# Mutations in a minibinder against a bacterial plasmid stabilization system protein

The target was a bacterial plasmid stabilization system protein.

Target sequence: MKYKLIYTDSYIKRAKKYLKKHPDIVSQYEKTLKILEINPEHPSLRLHQLKGKLKKLHSVSINISYRITLEFYINEKDIILVNVCSQQPIS

Starting binder sequence: MRAIIQYEDEDEIEVVELKSDRELARVIRDIARRYKARIVRKRSGRSYRIFELRSKGGMLISIHVVN

The predicted pose of the binder on its target:
Amino acid sequence: MKYKLIYTDSYIKRAKKYLKKHPDIVSQYEKTLKILEINPEHPSLRLHQLKGKLKKLHSVSINISYRITLEFYINEKDIILVNVCSQQPIS
Amino acid sequence: MRAIIQYEDEDEIEVVELKSDRELARVIRDIARRYKARIVRKRSGRSYRIFELRSKGGMLISIHVVN
């Protein structure tokens, strides 16, 4: 019916480490995953494609103020989670 | 096709352009030898493949092959 989130062991471990350092965004992270399963194009997610060598990946926002994003790719109804990270300014 | 490679301990994602399944096999083999790792899981969809490797020391490596 909806999208299936695909987790690798590597992603799970990286996400746990990241959320342990940023416990204040855990609820936003969980909400983002729920919305992503239903509608990756939901406006609140701010879906966009990454540029350059990562152009096969998409990004959605978990937290706008801290610039925390979730990166993934989509194939049909599979959403393959790749990374959760902070966006750096161009500097 | 390209391989998107993530090492558990590194923030940067490595990207390698691949011309063939032969090149993919060589990349996987080189990583496995370098880290003394073995494939512990394979997954695939219509236009992607995922290889999950675990090193002798327990480090996780994921390789996403996308078109």
């Amino acid at each position: 019916m909806k999208y299936k989130l695909i987790y690798t062991d590597s992603y799970i471990k990286r996400a746990k480490k990241y959320l342990k350092k940023h416990p204040d965004i855990v609820s936003q992270y969980e909400k983002t995953l729920k919305i992503l399963e239903i509608n990756p194009e939901h406006p609140s997610l701010r879906l966009h494609q990454l540029k350059g060598k990562l152009k096969k990946l998409h990004s959605v926002s978990i937290n706008i103020s801290y610039r925390i994003t979730l990166e993934f790719y989509i194939n049909e109804k599979d959403i393959i989670l790749v990374n959760v990270c902070s966006q750096q300014p161009i500097s | 096709m390209r391989a998107i490679i993530q090492y558990e301990d590194e923030d940067e994602i490595e990207v390698v352009e691949l011309k063939s399944d032969r090149e993919l096999a060589r990349v996987i083999r080189d990583i496995a030898r370098r880290y003394k790792a073995r494939i512990v899981r394979k997954r695939s969809g219509r236009s992607y493949r995922i290889f999950e490797l675990r090193s002798k020391g327990g480090m996780l490596i994921s390789i996403h092959v996308v078109n």

All structures and binding outcomes described here were computed, and none was measured.

## Round 1: R2W and E10Y

Binder R2, in strand 1, hydrogen-bonded to the backbone of target K53, while the backbone of binder loop residue E10 bonded to target R14. With R2W and E10Y, predicted affinity decreased sharply, and both were discarded. The variant could not be placed reliably on the target, so the effect of each aromatic side chain remained unknown.

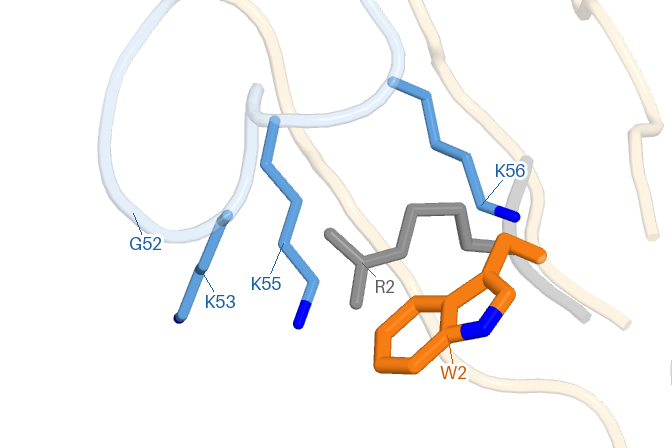
R2W near target K53, K55 and K56, with the old side chain in gray, the new one in orange and target residues in blue. In every panel, a dashed line is a polar contact in that particular model; the description keeps to bonds found in a majority of the models.

## Round 2: R43S

R43S shortened a strand 3 arginine that lay against target I6 and hydrogen-bonded to the backbone of target Y7. The variant ranked far worse than the parent sequence and was dropped. No dependable complex emerged, but serine was probably too short to reach those partners.

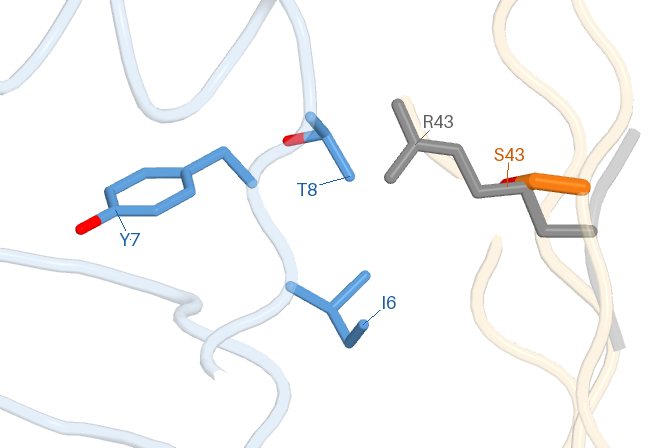
R43S beside target I6, Y7 and T8.

## Round 3: R41H

Binder R41, also in strand 3, formed a salt bridge with target D9. Computed binding went down steeply with histidine, and arginine was retained. The binding mode became uncertain; a shorter, mostly neutral side chain was unlikely to sustain the charge pair.

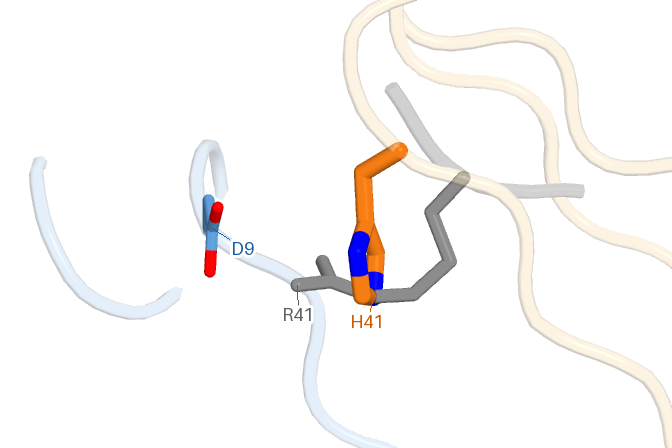
R41H with target D9.

## Round 4: V15G and E52N

Binder V15, in strand 2, rested against target K53. Binder E52, in strand 4, touched target T8 and hydrogen-bonded to the backbone of target D9, close to that residue's negative charge. The double mutant ranked far worse and was rejected. It had no well-defined placement, and any relief of repulsion by asparagine was apparently outweighed by losses at one or both sites.

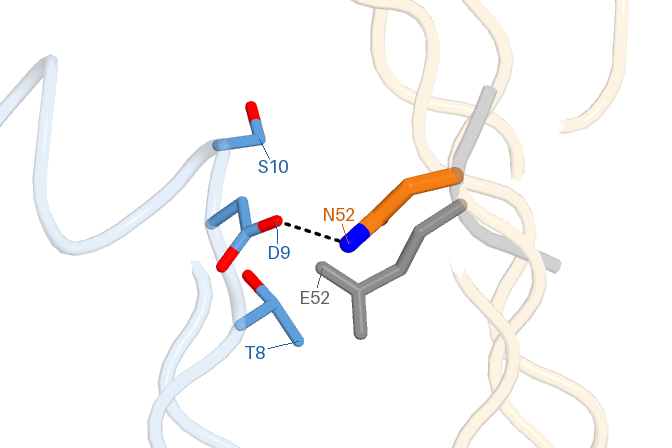
E52N near target T8, D9 and S10.

## Round 5: Y7F and R43K

Binder Y7, in strand 1, bonded through its backbone to target R14, and binder R43 engaged target I6 and Y7. Predicted affinity decreased with Y7F and R43K, so the parent sequence stood. Both new residues preserved their predecessors' hydrogen bonds, but lysine lacked the contact with target I6, and binder S47 lost a backbone bond to target N75. These losses may have contributed, although a cost from Y7F could not be excluded.

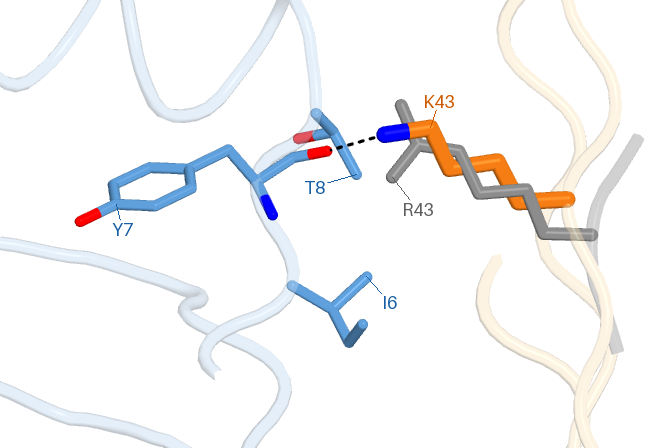
R43K alongside target I6, Y7 and T8.

## Round 6: L60G

L60G removed a strand 5 side chain that lay across target D9, S10 and K13. Computed binding fell greatly, and leucine was kept. No reliable arrangement of the complex was found. Glycine presumably gave up the packing against this polar helix and may also have loosened the strand.

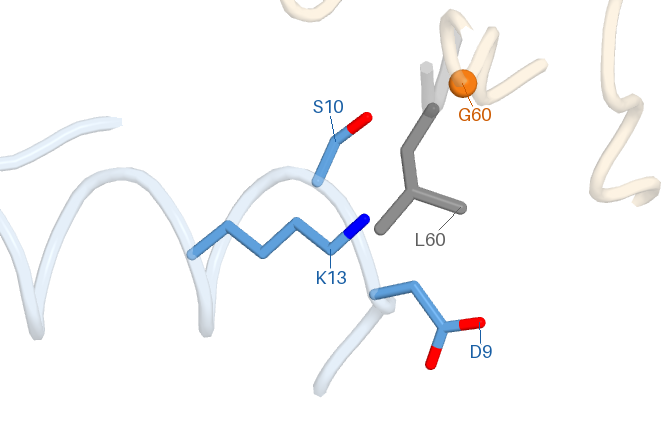
L60G facing target D9, S10 and K13.

## Round 7: V15F and I50V

V15F enlarged the binder residue touching target K53, while I50V trimmed a strand 4 residue touching target I80. The pair ranked far worse and was set aside. With the bound geometry unresolved, crowding by phenylalanine and poorer hydrophobic coverage by valine were both possible causes.

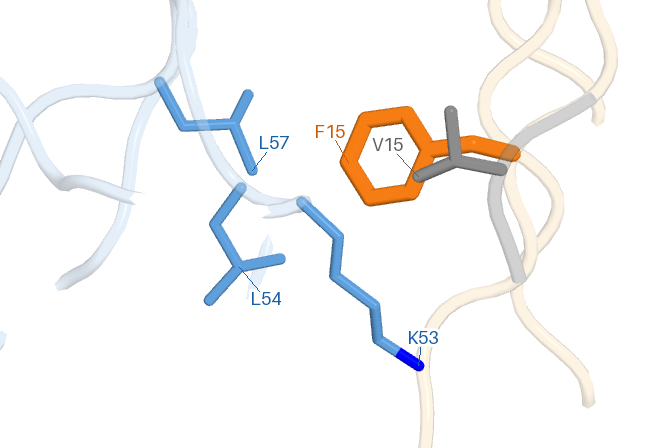
V15F near target K53, L54 and L57.

## Round 8: V66L

Binder V66, in strand 5, contacted target K56 and Y73. Predicted affinity increased with leucine, and V66L entered the parent sequence. Leucine had the same partners, and elsewhere binder S62 gained a hydrogen bond to target S10. The longer nonpolar side chain may have filled the site better and subtly reseated the strand.

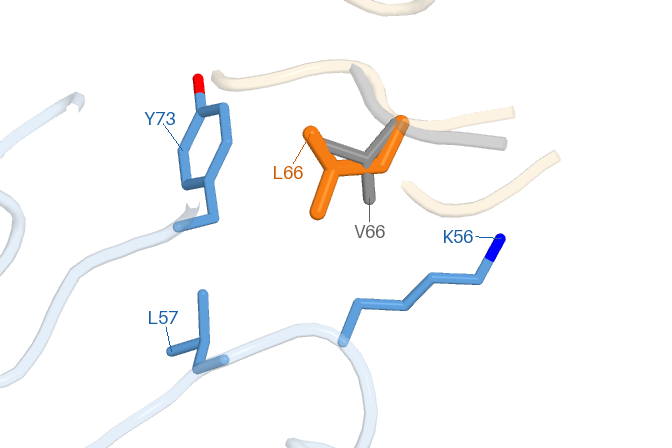
V66L among target K56, L57 and Y73.

## Round 9: E8S

E8S replaced a binder loop glutamate that leaned against target K13 and formed a salt bridge with it. Computed binding went up markedly, and the mutation was carried forward. Serine touched both S10 and K13 of the target. Binder Q6 exchanged its bond to the target V82 backbone for bonds to target S10 and the Y11 backbone. A small residue probably let this segment settle against the helix, which outweighed the lost salt bridge.

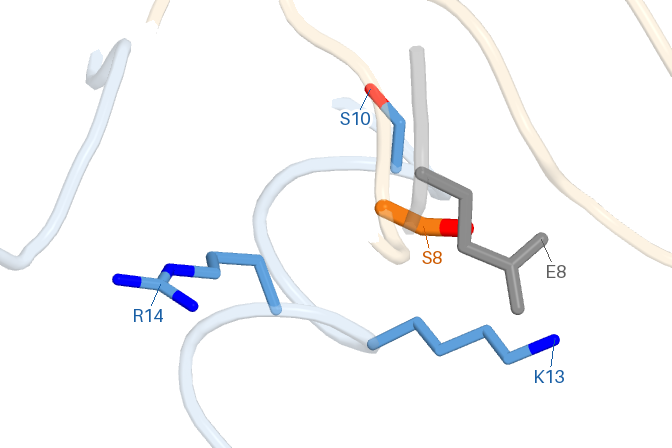
E8S beside target S10, K13 and R14.

## Round 10: R41Y

R41Y put an aromatic ring in place of the arginine paired with target D9. Predicted affinity decreased greatly, and the mutation was rejected. Tyrosine only grazed target I6, and binder Q6 swung from the helix back to target V82. Although binder R43 gained a salt bridge to target D78, this result and R41H both suggested a need for positive charge opposite target D9.

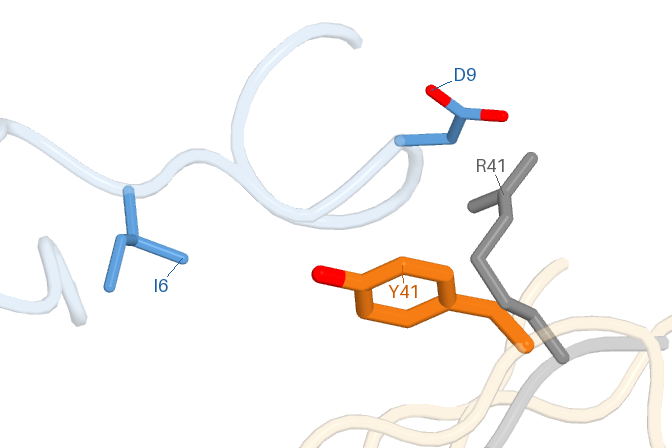
R41Y with target I6 and D9.

## Round 11: R2K

Binder R2, which hydrogen-bonded to the target K53 backbone, was changed to lysine. Computed binding was essentially unchanged, and the parent sequence was retained. Lysine made the same bond, suggesting that either long, basic side chain could serve.

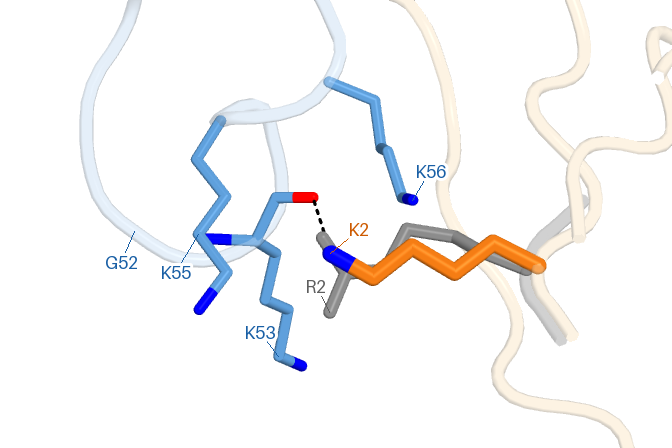
R2K near target G52, K53, K55 and K56.

## Round 12: E52I

E52I made a nonpolar residue of the glutamate that touched target T8 and bonded to the target D9 backbone. It ranked far worse and was not adopted. Isoleucine still met target T8 but could not make the hydrogen bond, and binder Q6 and D9 lost contacts with the target helix. The glutamate's bond was apparently worth more than the nearby repulsion cost.

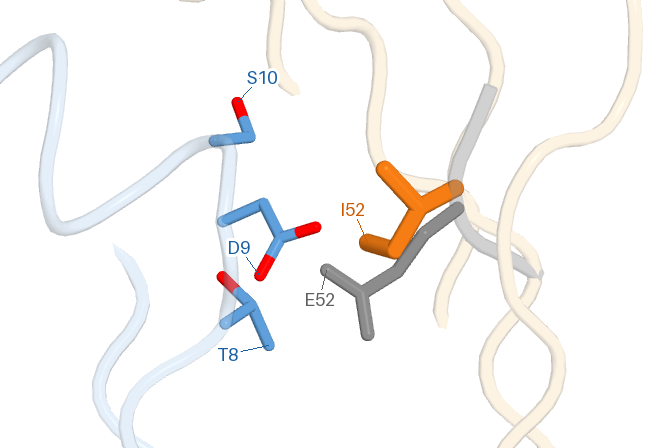
E52I facing target T8, D9 and S10.

## Round 13: S8E and I61N

S8E restored glutamate where serine touched target S10 and K13, and I61N altered a strand 5 residue in marginal contact with target S10. Predicted affinity dropped steeply, and neither was kept. The salt bridge to target K13 returned, binder Q6 left target S10, and binder N61 made no persistent target contact. This largely mirrored round 9, though asparagine may also have destabilized the strand.

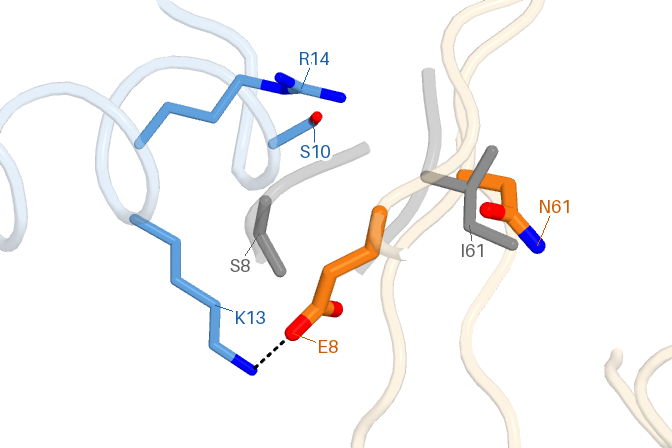
S8E and I61N with target S10, K13 and R14.

## Round 14: I4K and E52F

Binder I4, in strand 1, made a hydrophobic contact with target L57, while binder E52 engaged target T8 and D9. With I4K and E52F, computed binding went far down, and the pair was discarded. The variant's position on the target was uncertain. A charge beside target L57 or the loss of glutamate's hydrogen bond could each have been responsible.

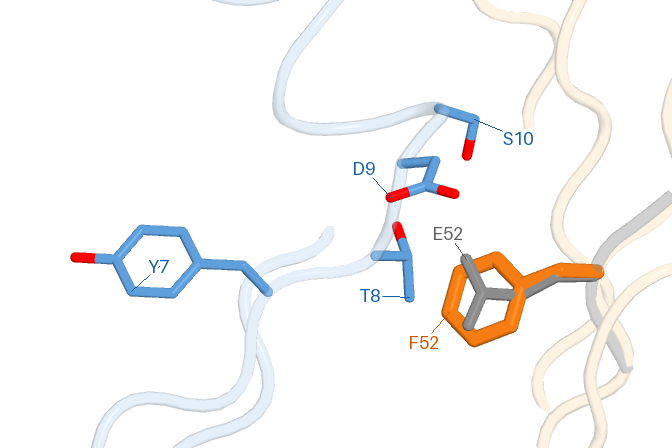
E52F near target Y7, T8, D9 and S10, with the variant laid onto the earlier design's pose.

## Round 15: R2Q and S62L

Binder R2 bonded to the target K53 backbone, and binder S62, in strand 5, hydrogen-bonded to target T8 and S10. The variant carrying R2Q and S62L ranked far worse and was dropped. Glutamine rested against target K56 and leucine against target T8, but neither retained the hydrogen bonds, and binder Q6 lost its bonds to the helix. Added packing apparently could not replace these polar contacts, though the two mutations' shares were unknown.

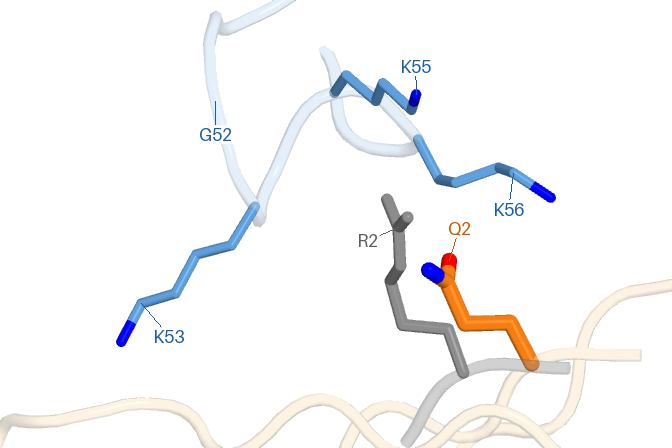
R2Q alongside target K53, K55 and K56.

## Round 16: S62N

S62N exchanged the serine bonded to target T8 and S10 for a larger polar residue. Predicted affinity decreased sharply, so serine stayed. Asparagine bonded to target T8 but merely touched S10, and binder Q6 again shifted to target V82. As with leucine, extra bulk may have disrupted the network around target S10.

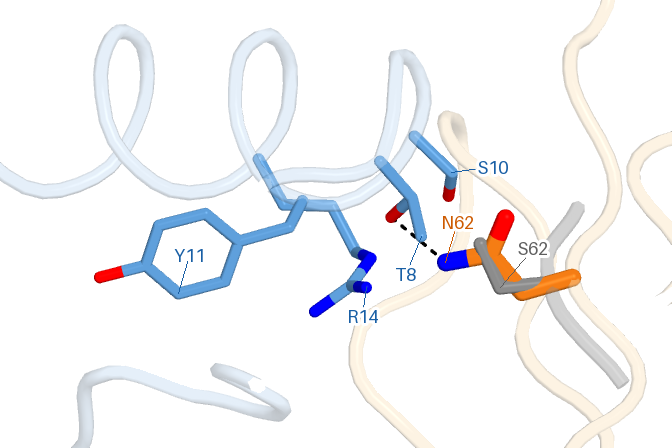
S62N among target T8, S10, Y11 and R14.

## Round 17: G45Y and S47H

Binder G45, in strand 3, and S47, in the following loop, each just brushed target N75. With G45Y and S47H, the design ranked about level with the parent sequence, which was kept. Histidine lay against target N75, tyrosine found no lasting partner, and binder R41 lost its salt bridge to target D9. New contacts, including binder R2 with target K53 and binder Q6 with target N83, may have compensated.

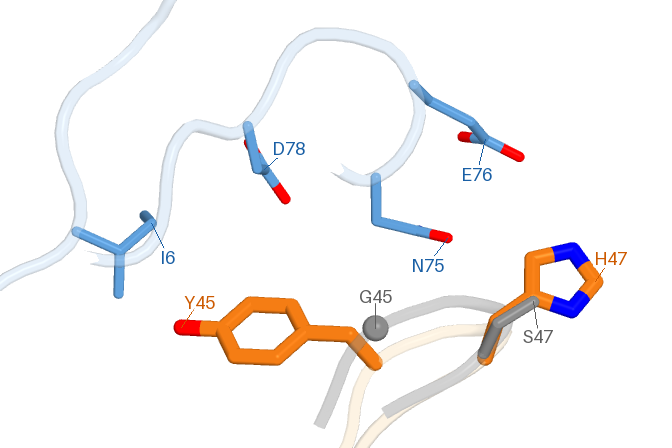
S47H and G45Y near target I6, N75, E76 and D78.

## Round 18: I13L and S47N

Binder loop residue I13 sat against target L54, V82 and N83, while binder S47 lightly touched target N75. Computed binding went up with I13L and S47N, and both joined the parent sequence. Leucine kept the same neighbors, while asparagine contacted target Y73 and hydrogen-bonded to target E76. These additions plausibly outweighed a lost salt bridge between binder D9 and target K13, but neither mutation was tested alone.

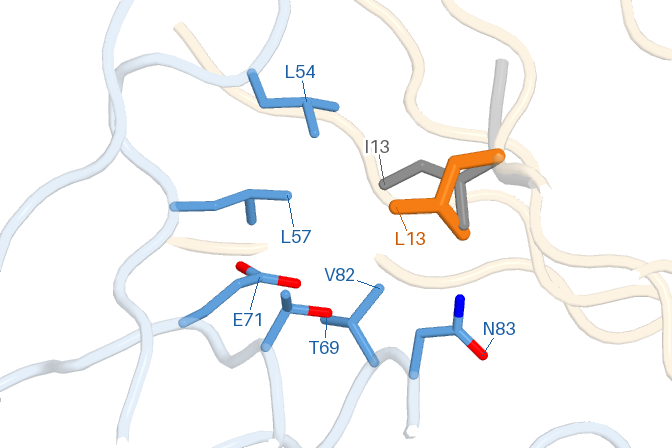
I13L beside target L54, L57, V82 and N83.

## Round 19: E10L and E52F

E10L and E52F replaced two binder glutamates, the first bonded through its backbone to target R14 and the second to the backbone of target D9. The variant ranked far worse and was rejected. Leucine scarcely reached target R14, phenylalanine kept only the contact with target T8, and binder Q6, S8 and R43 lost hydrogen bonds. The result fitted a need for glutamate at position 52, although E10L may have added to the loss.

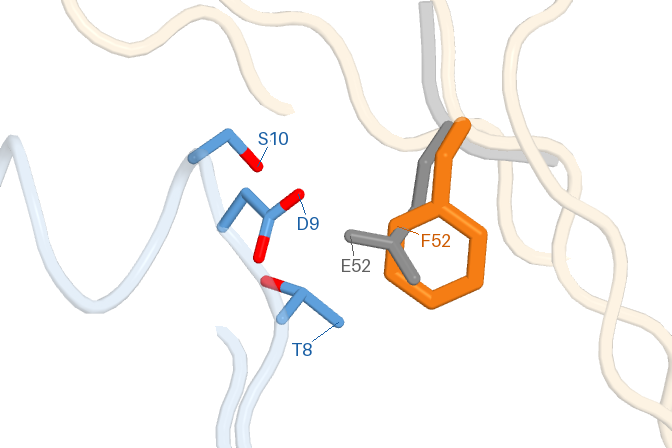
E52F with target T8, D9 and S10.

## The resulting design

The best design came from round 18, carried E8S, I13L, S47N and V66L, and ranked far better than the start. Its interface was predicted with confidence.

Final binder sequence: MRAIIQYSDEDELEVVELKSDRELARVIRDIARRYKARIVRKRSGRNYRIFELRSKGGMLISIHVLN

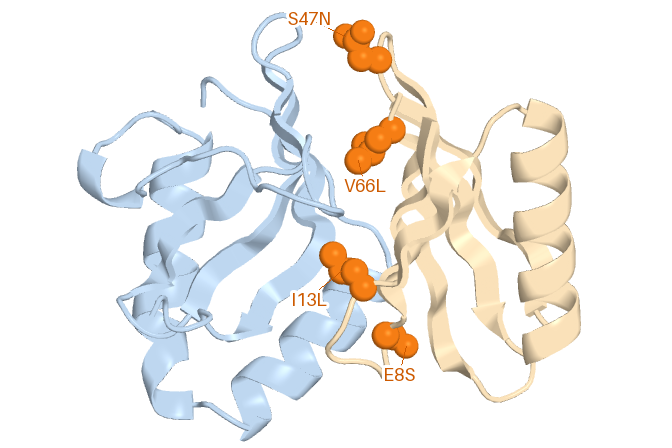
The whole final complex, with the target in pale blue, the binder in pale orange and side chains that differ from the start as orange spheres.

## What the predictions favored

The predictions favored a close polar fit around target T8, D9 and S10. On the binder, this meant small serines at positions 8 and 62, Q6 bonding to the helix, E52 accepting a backbone hydrogen bond and L60 covering the helix surface. Arginine was preferred at binder positions 41 and 43, reaching target D9 and the target Y7 backbone, while position 2 accepted arginine or lysine.

Nonpolar packing completed the modelled interface: binder I4, L13 and L66 around target L54, L57 and V82, binder V15 against target K53, and binder Y48 and I50 against target I80. Leucine outranked valine at position 66, and L13 and N47 were favored as a pair.

The predictions argued against enlarging the two serines, stripping the side chain from position 60, or putting neutral residues at positions 41, 43 or 52. Charge pairing alone was a poor guide: predicted affinity increased when serine displaced the salt bridge at binder position 8, and decreased in every variant that replaced E52, despite that residue's acidic neighbor on the target.